The target was the phosphohistidine phosphatase SixA from Alkalibacterium, of a family that removes phosphate from histidine side chains.

Target sequence: MTKEILFVRHGKAEDRSAGTSDANRQLTEKGKKEFRSFVSSVKKELESDKAVSVWTSPMERAKQTTEILSEQMNWPDAEEKEFIVKGDFKALMEDVKAAEPNTRIVCVGHKPIQGIWIKELTGNSYAFKKGGMALVRLNERDANQGELVWEDKPDS

Starting binder, a 66-residue minibinder: QEIDFSKMSDEEIEQFFKENPELKKEMKEFLKEYGFPKDQIKKLVKEFIKEYGGGLSFSEVFNDWF

Co-folded model of the target and the binder:
Amino acid sequence: MTKEILFVRHGKAEDRSAGTSDANRQLTEKGKKEFRSFVSSVKKELESDKAVSVWTSPMERAKQTTEILSEQMNWPDAEEKEFIVKGDFKALMEDVKAAEPNTRIVCVGHKPIQGIWIKELTGNSYAFKKGGMALVRLNERDANQGELVWEDKPDS
Amino acid sequence: QEIDFSKMSDEEIEQFFKENPELKKEMKEFLKEYGFPKDQIKKLVKEFIKEYGGGLSFSEVFNDWF
Repeated sequence: MTKEILFVRHGKAEDRSAGTSDANRQLTEKGKKEFRSFVSSVKKELESDKAVSVWTSPMERAKQTTEILSEQMNWPDAEEKEFIVKGDFKALMEDVKAAEPNTRIVCVGHKPIQGIWIKELTGNSYAFKKGGMALVRLNERDANQGELVWEDKPDS
Repeated sequence: QEIDFSKMSDEEIEQFFKENPELKKEMKEFLKEYGFPKDQIKKLVKEFIKEYGGGLSFSEVFNDWF
């Protein structure tokens, strides 16, 4: 019985502008449409018998991405986790270790943080595209290590 | 100049920013907005410099991040 982490980078968001704080940047309408289409195209690959816990960055663009994903997959309501935006790998792994056995953790966050985390877990670099997904299966004997077992990204 | 930014010491990073003061100012404002833990700042700076050294403008890197 293994844990796995599905890392998701938030979808395409508005460019930074002088009048909008970064925390309030939203997905563009094109970004929402592209992410919905992408989730539909990979829905079978995302289906799992594991229990699902959904964690999201508190940034608006990540929460919007999470809402789209959870609605389409019929996954539980997300919990907001500050460590996702802060890049706190130790805090991530504390919560991962506390999760029930045989759980998929869905973690919606940001570049470059999640790529750094995949390198910590697998030893290999990973470059996320917006809306992209990477599934890491954790080792039963050492939950600090894992393997990248699936990844995909929107075409556009 | 092709430098392996992943191997830069703290002194080399500081010298790089002395030579690139506008980049230092923008990185400072960026880090202030997000409030990153200090143990993550060095990793983030290395990743940023790698993309910037690859020819992207500062705003192109920022628009792509987070």

The site spanned target strand residue R9; loop residues H10, R16, R25, G87, H110, K111, S125 and K130; and helix residues D22, R61, V85, K86, P112, I113, I116, W117, K119 and E120. All structures and outcomes here were computed, and none was confirmed by experiment.

Each design added swaps to the baseline, the best binder so far. The first baseline was the starting binder, which could not be placed reliably on the target. Below, residues not marked as the target's belong to the binder.

For L44→Y/N63→S, predicted binding got worse. The swaps put an aromatic ring in place of a leucine in helix 3 and shortened a polar side chain in helix 4. Neither version had a dependable pose, so contacts could not explain the decline.

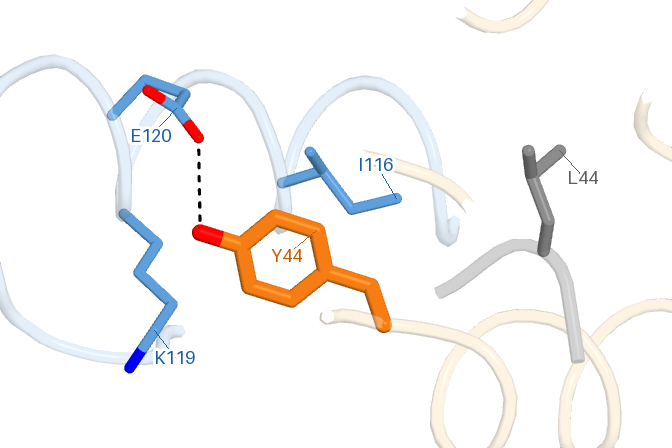
L44→Y near target I116, K119 and E120, with the old binder laid onto the new pose, the old side chain gray, the new one orange and target residues blue. In every panel, a dashed line is a polar contact in that particular model; the text goes by what most predictions agree on, which may be fewer bonds.

Under E33→S/E47→S/N63→D, the modelled interaction was disfavoured. Helices 2 and 3 each lost a glutamate, while helix 4 gained an aspartate. The binder's placement remained uncertain, leaving no structural explanation, and the starting sequence stayed as the baseline.

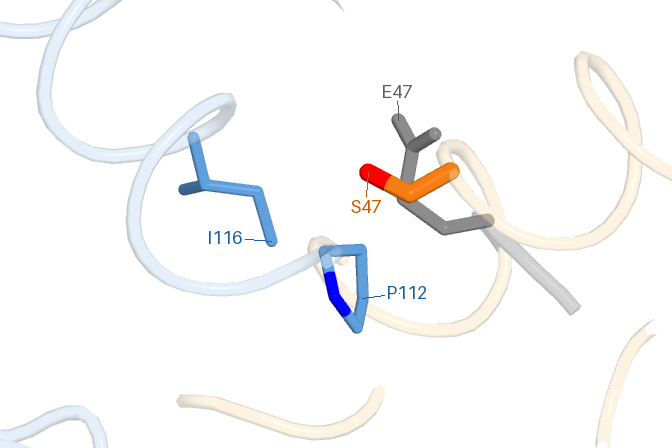
E47→S beside target P112 and I116.

With Y34→F/P37→A in place, the binder roughly matched the baseline in predicted binding. F34, in helix 2 and now without a hydroxyl, rested against target D22 and V85, while A37 in the following loop found no consistent partner. The contacts came with no clear gain, and neither swap was kept.

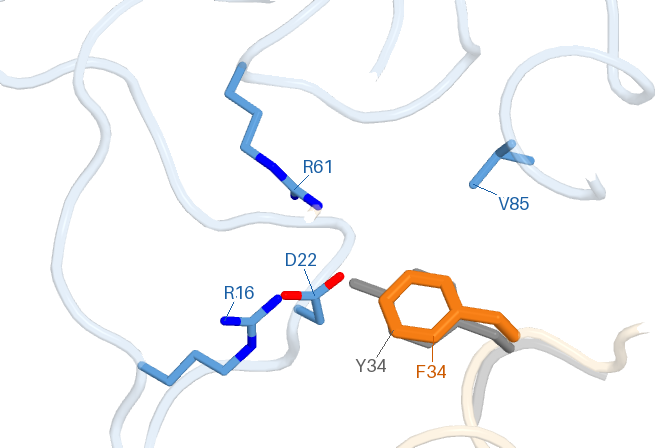
Y34→F among target R16, D22, R61 and V85.

Y34→F/Q40→F against the baseline gave a large predicted advantage to the variant. Where there had been no reliable pose, F40 in helix 3 now lay against target G87, I113 and I116, and F34 grazed target R16, D22 and K86. A phenyl ring suits a patch of isoleucines better than a polar glutamine does, and a glycine leaves it room. That made F40 the likelier contributor, although it was not tested alone. Both swaps entered the baseline.

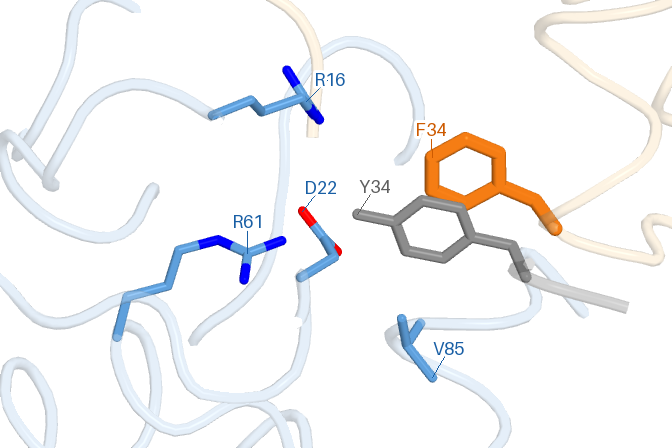
Y34→F with target R16, D22, R61 and V85.

When it came to D4→E/E47→I/F66→Y, predicted binding got far worse, and the pose became unreliable. In the baseline, loop residue D4 formed a salt bridge with target K119, and E47 in helix 3 leaned on target P112 and I116. The ring of C-terminal F66 sat against target P112 and I113, while its backbone hydrogen-bonded to target H10, R61 and H110 and to the backbone of target K111. An added hydroxyl may have fitted poorly there, but all three swaps disturbed contacts.

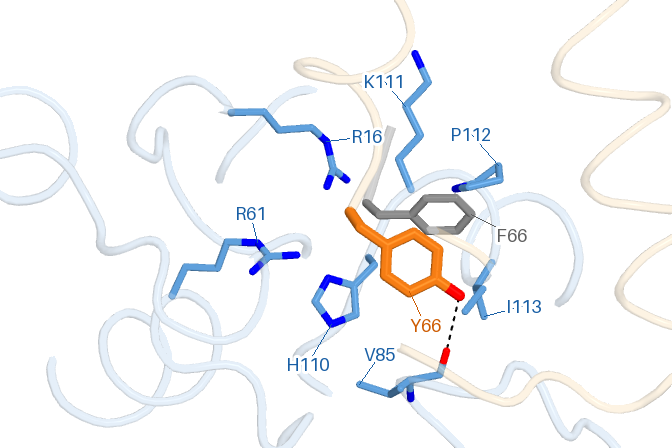
F66→Y among target R16, R61, V85, H110, K111, P112 and I113.

Under F34→W/W65→Y/F66→Y, the computed interaction was strongly disfavoured. W65, in the terminal loop, had covered target K111 and P112 and made a backbone hydrogen bond to target R16. Tyrosine offered less ring surface there, while the other swaps enlarged the lightly touching F34 and added a hydroxyl to F66. No trustworthy pose remained to show which mattered.

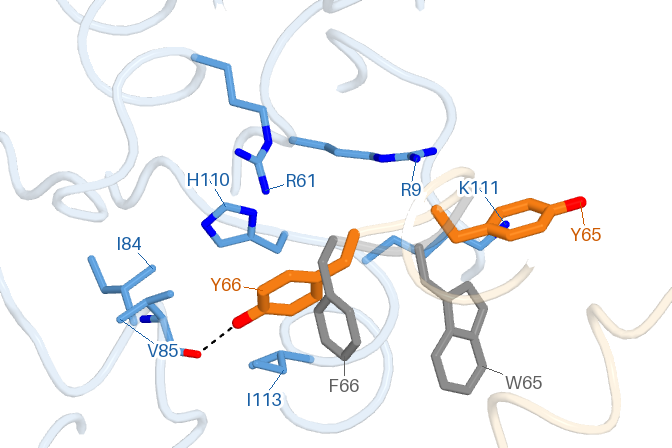
F66→Y and W65→Y with target R9, R61, I84, V85, H110, K111 and I113.

With F36→L/F66→K in place, the binder was predicted to underperform the baseline by a wide margin. Loop residue F36 had nestled against target K86 and I113, so both swaps removed a ring from target I113. Lysine also brought positive charge toward target R61 and K111, where repulsion was plausible. The binder could no longer be placed with confidence.

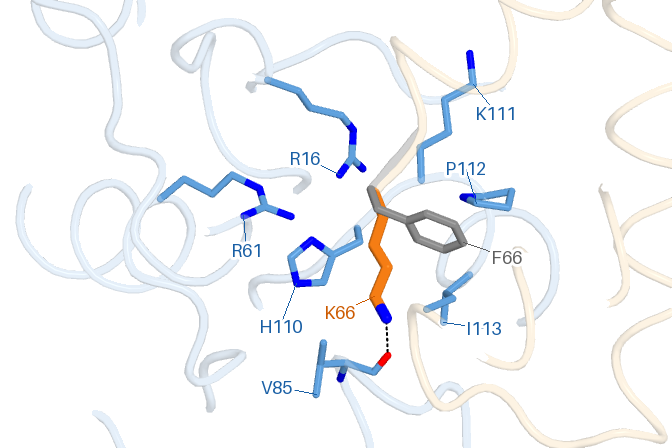
F66→K near target R16, R61, V85, H110, K111, P112 and I113.

K43→R/W65→Y against the baseline left a large predicted advantage with the baseline. K43, in helix 3, had laid its chain along target I116 and paired its charge with target E120. Arginine kept the charge but changed the shape, and tyrosine again reduced the ring available to target K111 and P112. Conservative as both swaps looked, the pose became uncertain.

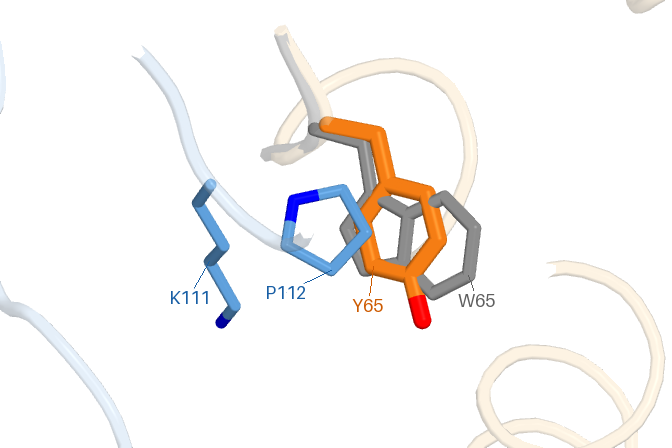
W65→Y beside target K111 and P112.

For K50→E/F66→L, predicted binding stayed about where it was. K50 in helix 3 had only brushed target S125, and E50 made no lasting contact. L66 kept the terminal backbone hydrogen bonds and fitted against target H110 and I113, where the ring had met target P112 and I113. The F34 backbone also gained a hydrogen bond to target K86. Position 66 apparently could accept a nonpolar side chain without a ring. The baseline was unchanged.

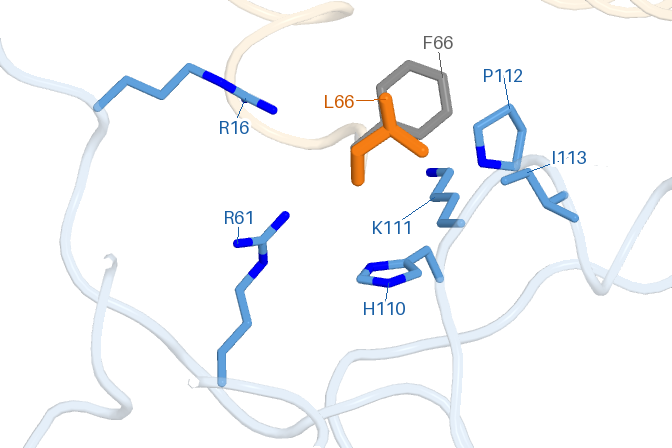
F66→L among target R16, R61, H110, K111, P112 and I113.

Under K43→R/E51→F, the modelled interaction was heavily disfavoured, with no dependable pose. E51 in helix 3 had formed a salt bridge with target K111, which phenylalanine could not replace. Arginine also altered the side chain serving target I116 and E120, so the loss could have come from either charge pair.

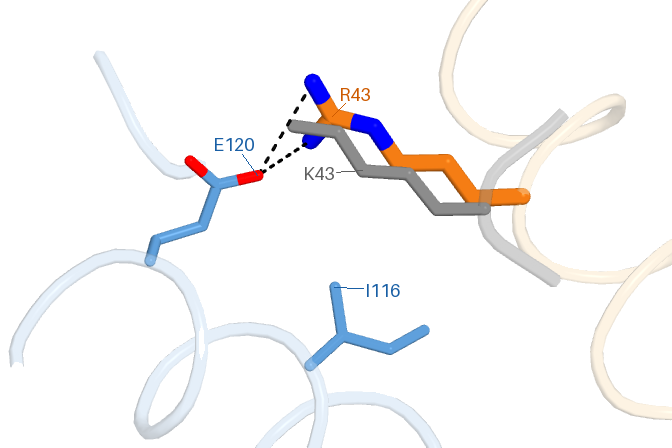
K43→R next to target I116 and E120.

With E51→K/F62→Y/F66→Y in place, the binder fell far below the baseline in predicted binding. K51 put a like charge where glutamate had paired with target K111. F62 in helix 4 had bonded to target R16 through its backbone, and both it and F66 gained hydroxyls. Charge repulsion was a reasonable suspect, but the pose was too uncertain to separate the effects.

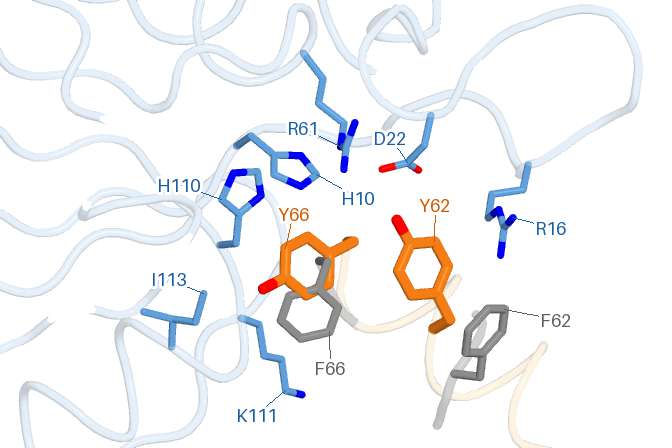
F66→Y and F62→Y with target H10, R16, D22, R61, H110, K111 and I113.

E2→P/S6→D/F62→E against the baseline gave the variant a large predicted advantage. Loop position 2 had no regular contact before or after. S6, also in a loop, had touched and hydrogen-bonded to target K119; D6 stayed against that lysine, formed a salt bridge with it and added a hydrogen bond to target S125. E62 retained the backbone bond to target R16 and brought negative charge near that arginine. Better charge matching probably helped, though no swap was isolated. All three were carried into the baseline.

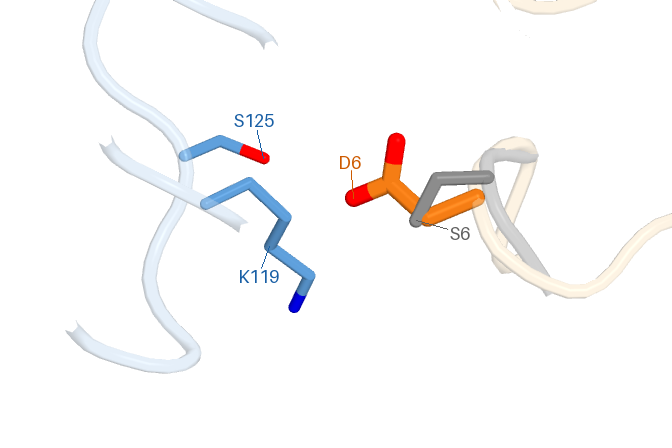
S6→D with target K119 and S125.

When it came to F30→Y/F58→A, predicted binding got worse. F30 in helix 2 had rested against target R16, whereas Y30 only skimmed it. Position 58 in helix 4 had no persistent target contact in either form. The looser fit at the arginine may have mattered, or removing the F58 ring may have unsettled the binder's own fold.

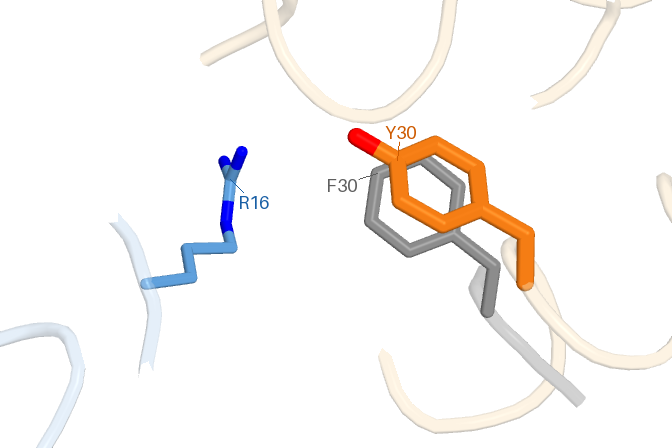
F30→Y beside target R16.

Under E47→Y/W65→Y, the computed interaction was strongly disfavoured. Y47 still met target P112 and I116, and Y65 kept the tryptophan's partners, target R16, K111 and P112. F48 gained contact with target P112 and D64 a salt bridge with target K130, but the salt bridge between E51 and target K111 disappeared. That loss and the smaller ring at 65 may have contributed, though the contacts hardly accounted for so large a drop.

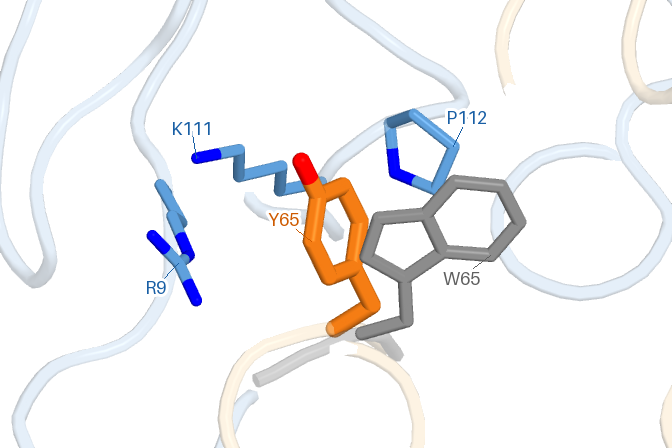
W65→Y near target R9, K111 and P112.

With E33→L/G35→P/F66→Q in place, the binder was predicted to trail the baseline by far. Position 33 stayed clear of the target, while P35, replacing a loop glycine with no regular contact, touched target K86, and P37 reached target D88. Q66 kept the terminal backbone bonds, lay against target H110 and hydrogen-bonded to the backbone of target V85, but gave up the nonpolar contact with target P112 and I113. The new polar bond was probably a poor exchange, and proline may also have strained the loop.

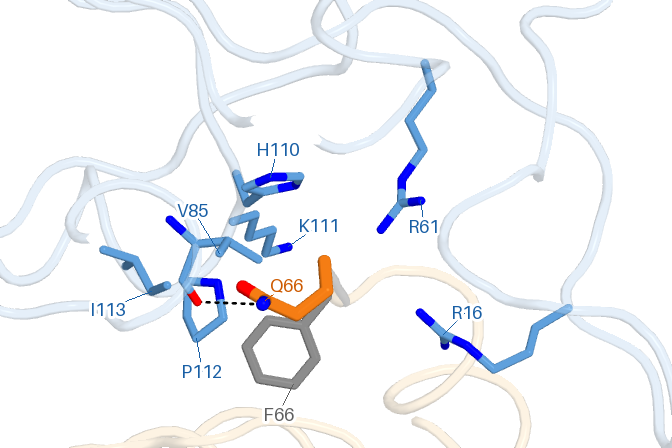
F66→Q among target R16, R61, V85, H110, K111, P112 and I113.

G35→P/F66→Q against the baseline left the baseline far ahead in predicted binding. Q66 again held its backbone bonds and touched target H110 while losing target P112 and I113. P35 had no steady partner, P37 again met target D88, and E33 gained a salt bridge with target R16. The drop therefore did not require E33→L, but a stiffened loop and a polar terminal side chain both remained possible causes.

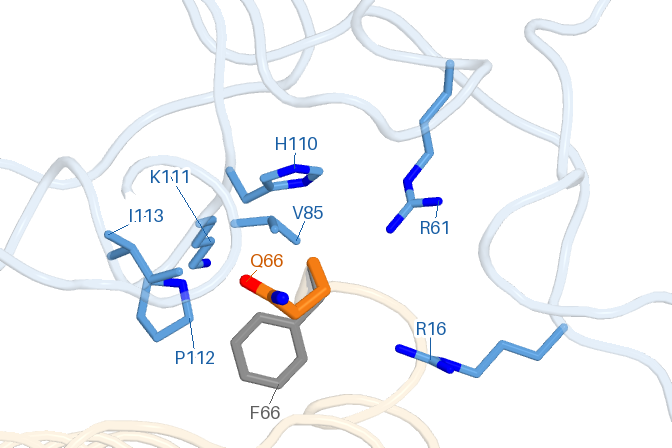
F66→Q with target R16, R61, V85, H110, K111, P112 and I113.

The best design overall carried E2→P/S6→D/Y34→F/Q40→F/F62→E. Its predicted binding was far better than that of the start, and its interface was modelled with confidence.

Final sequence: QPIDFDKMSDEEIEQFFKENPELKKEMKEFLKEFGFPKDFIKKLVKEFIKEYGGGLSFSEVENDWF

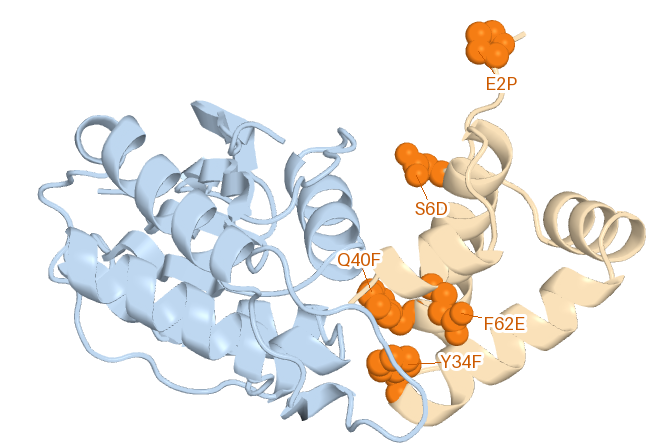
The whole final complex, with the target pale blue, the binder pale orange and the side chains that differ from the start as orange spheres.

The predictions favoured nonpolar cover over target P112, I113 and I116, supplied by F36, F40, L44, W65 and F66 along with the chains of K43 and E47. Phenylalanines at 30 and 34 lay beside target R16 and K86. At the C terminus, the favoured arrangement had backbone hydrogen bonds to target H10, R61, H110 and K111 and a hydrophobic side chain at 66, either phenylalanine or, in one design, leucine.

Around that core, the predictions favoured complementary charges: D6 for target K119, E51 for target K111, D64 for target R9 and K111, and K43 for target E120, with E62 near target R16. They disfavoured designs carrying tyrosine, lysine or glutamine at 66, tyrosine at 30 or 65, arginine at 43, proline at 35, or a non-acidic residue at 51. Every swap had come in combination with others, so these cautions applied more firmly to the combinations than to any single position.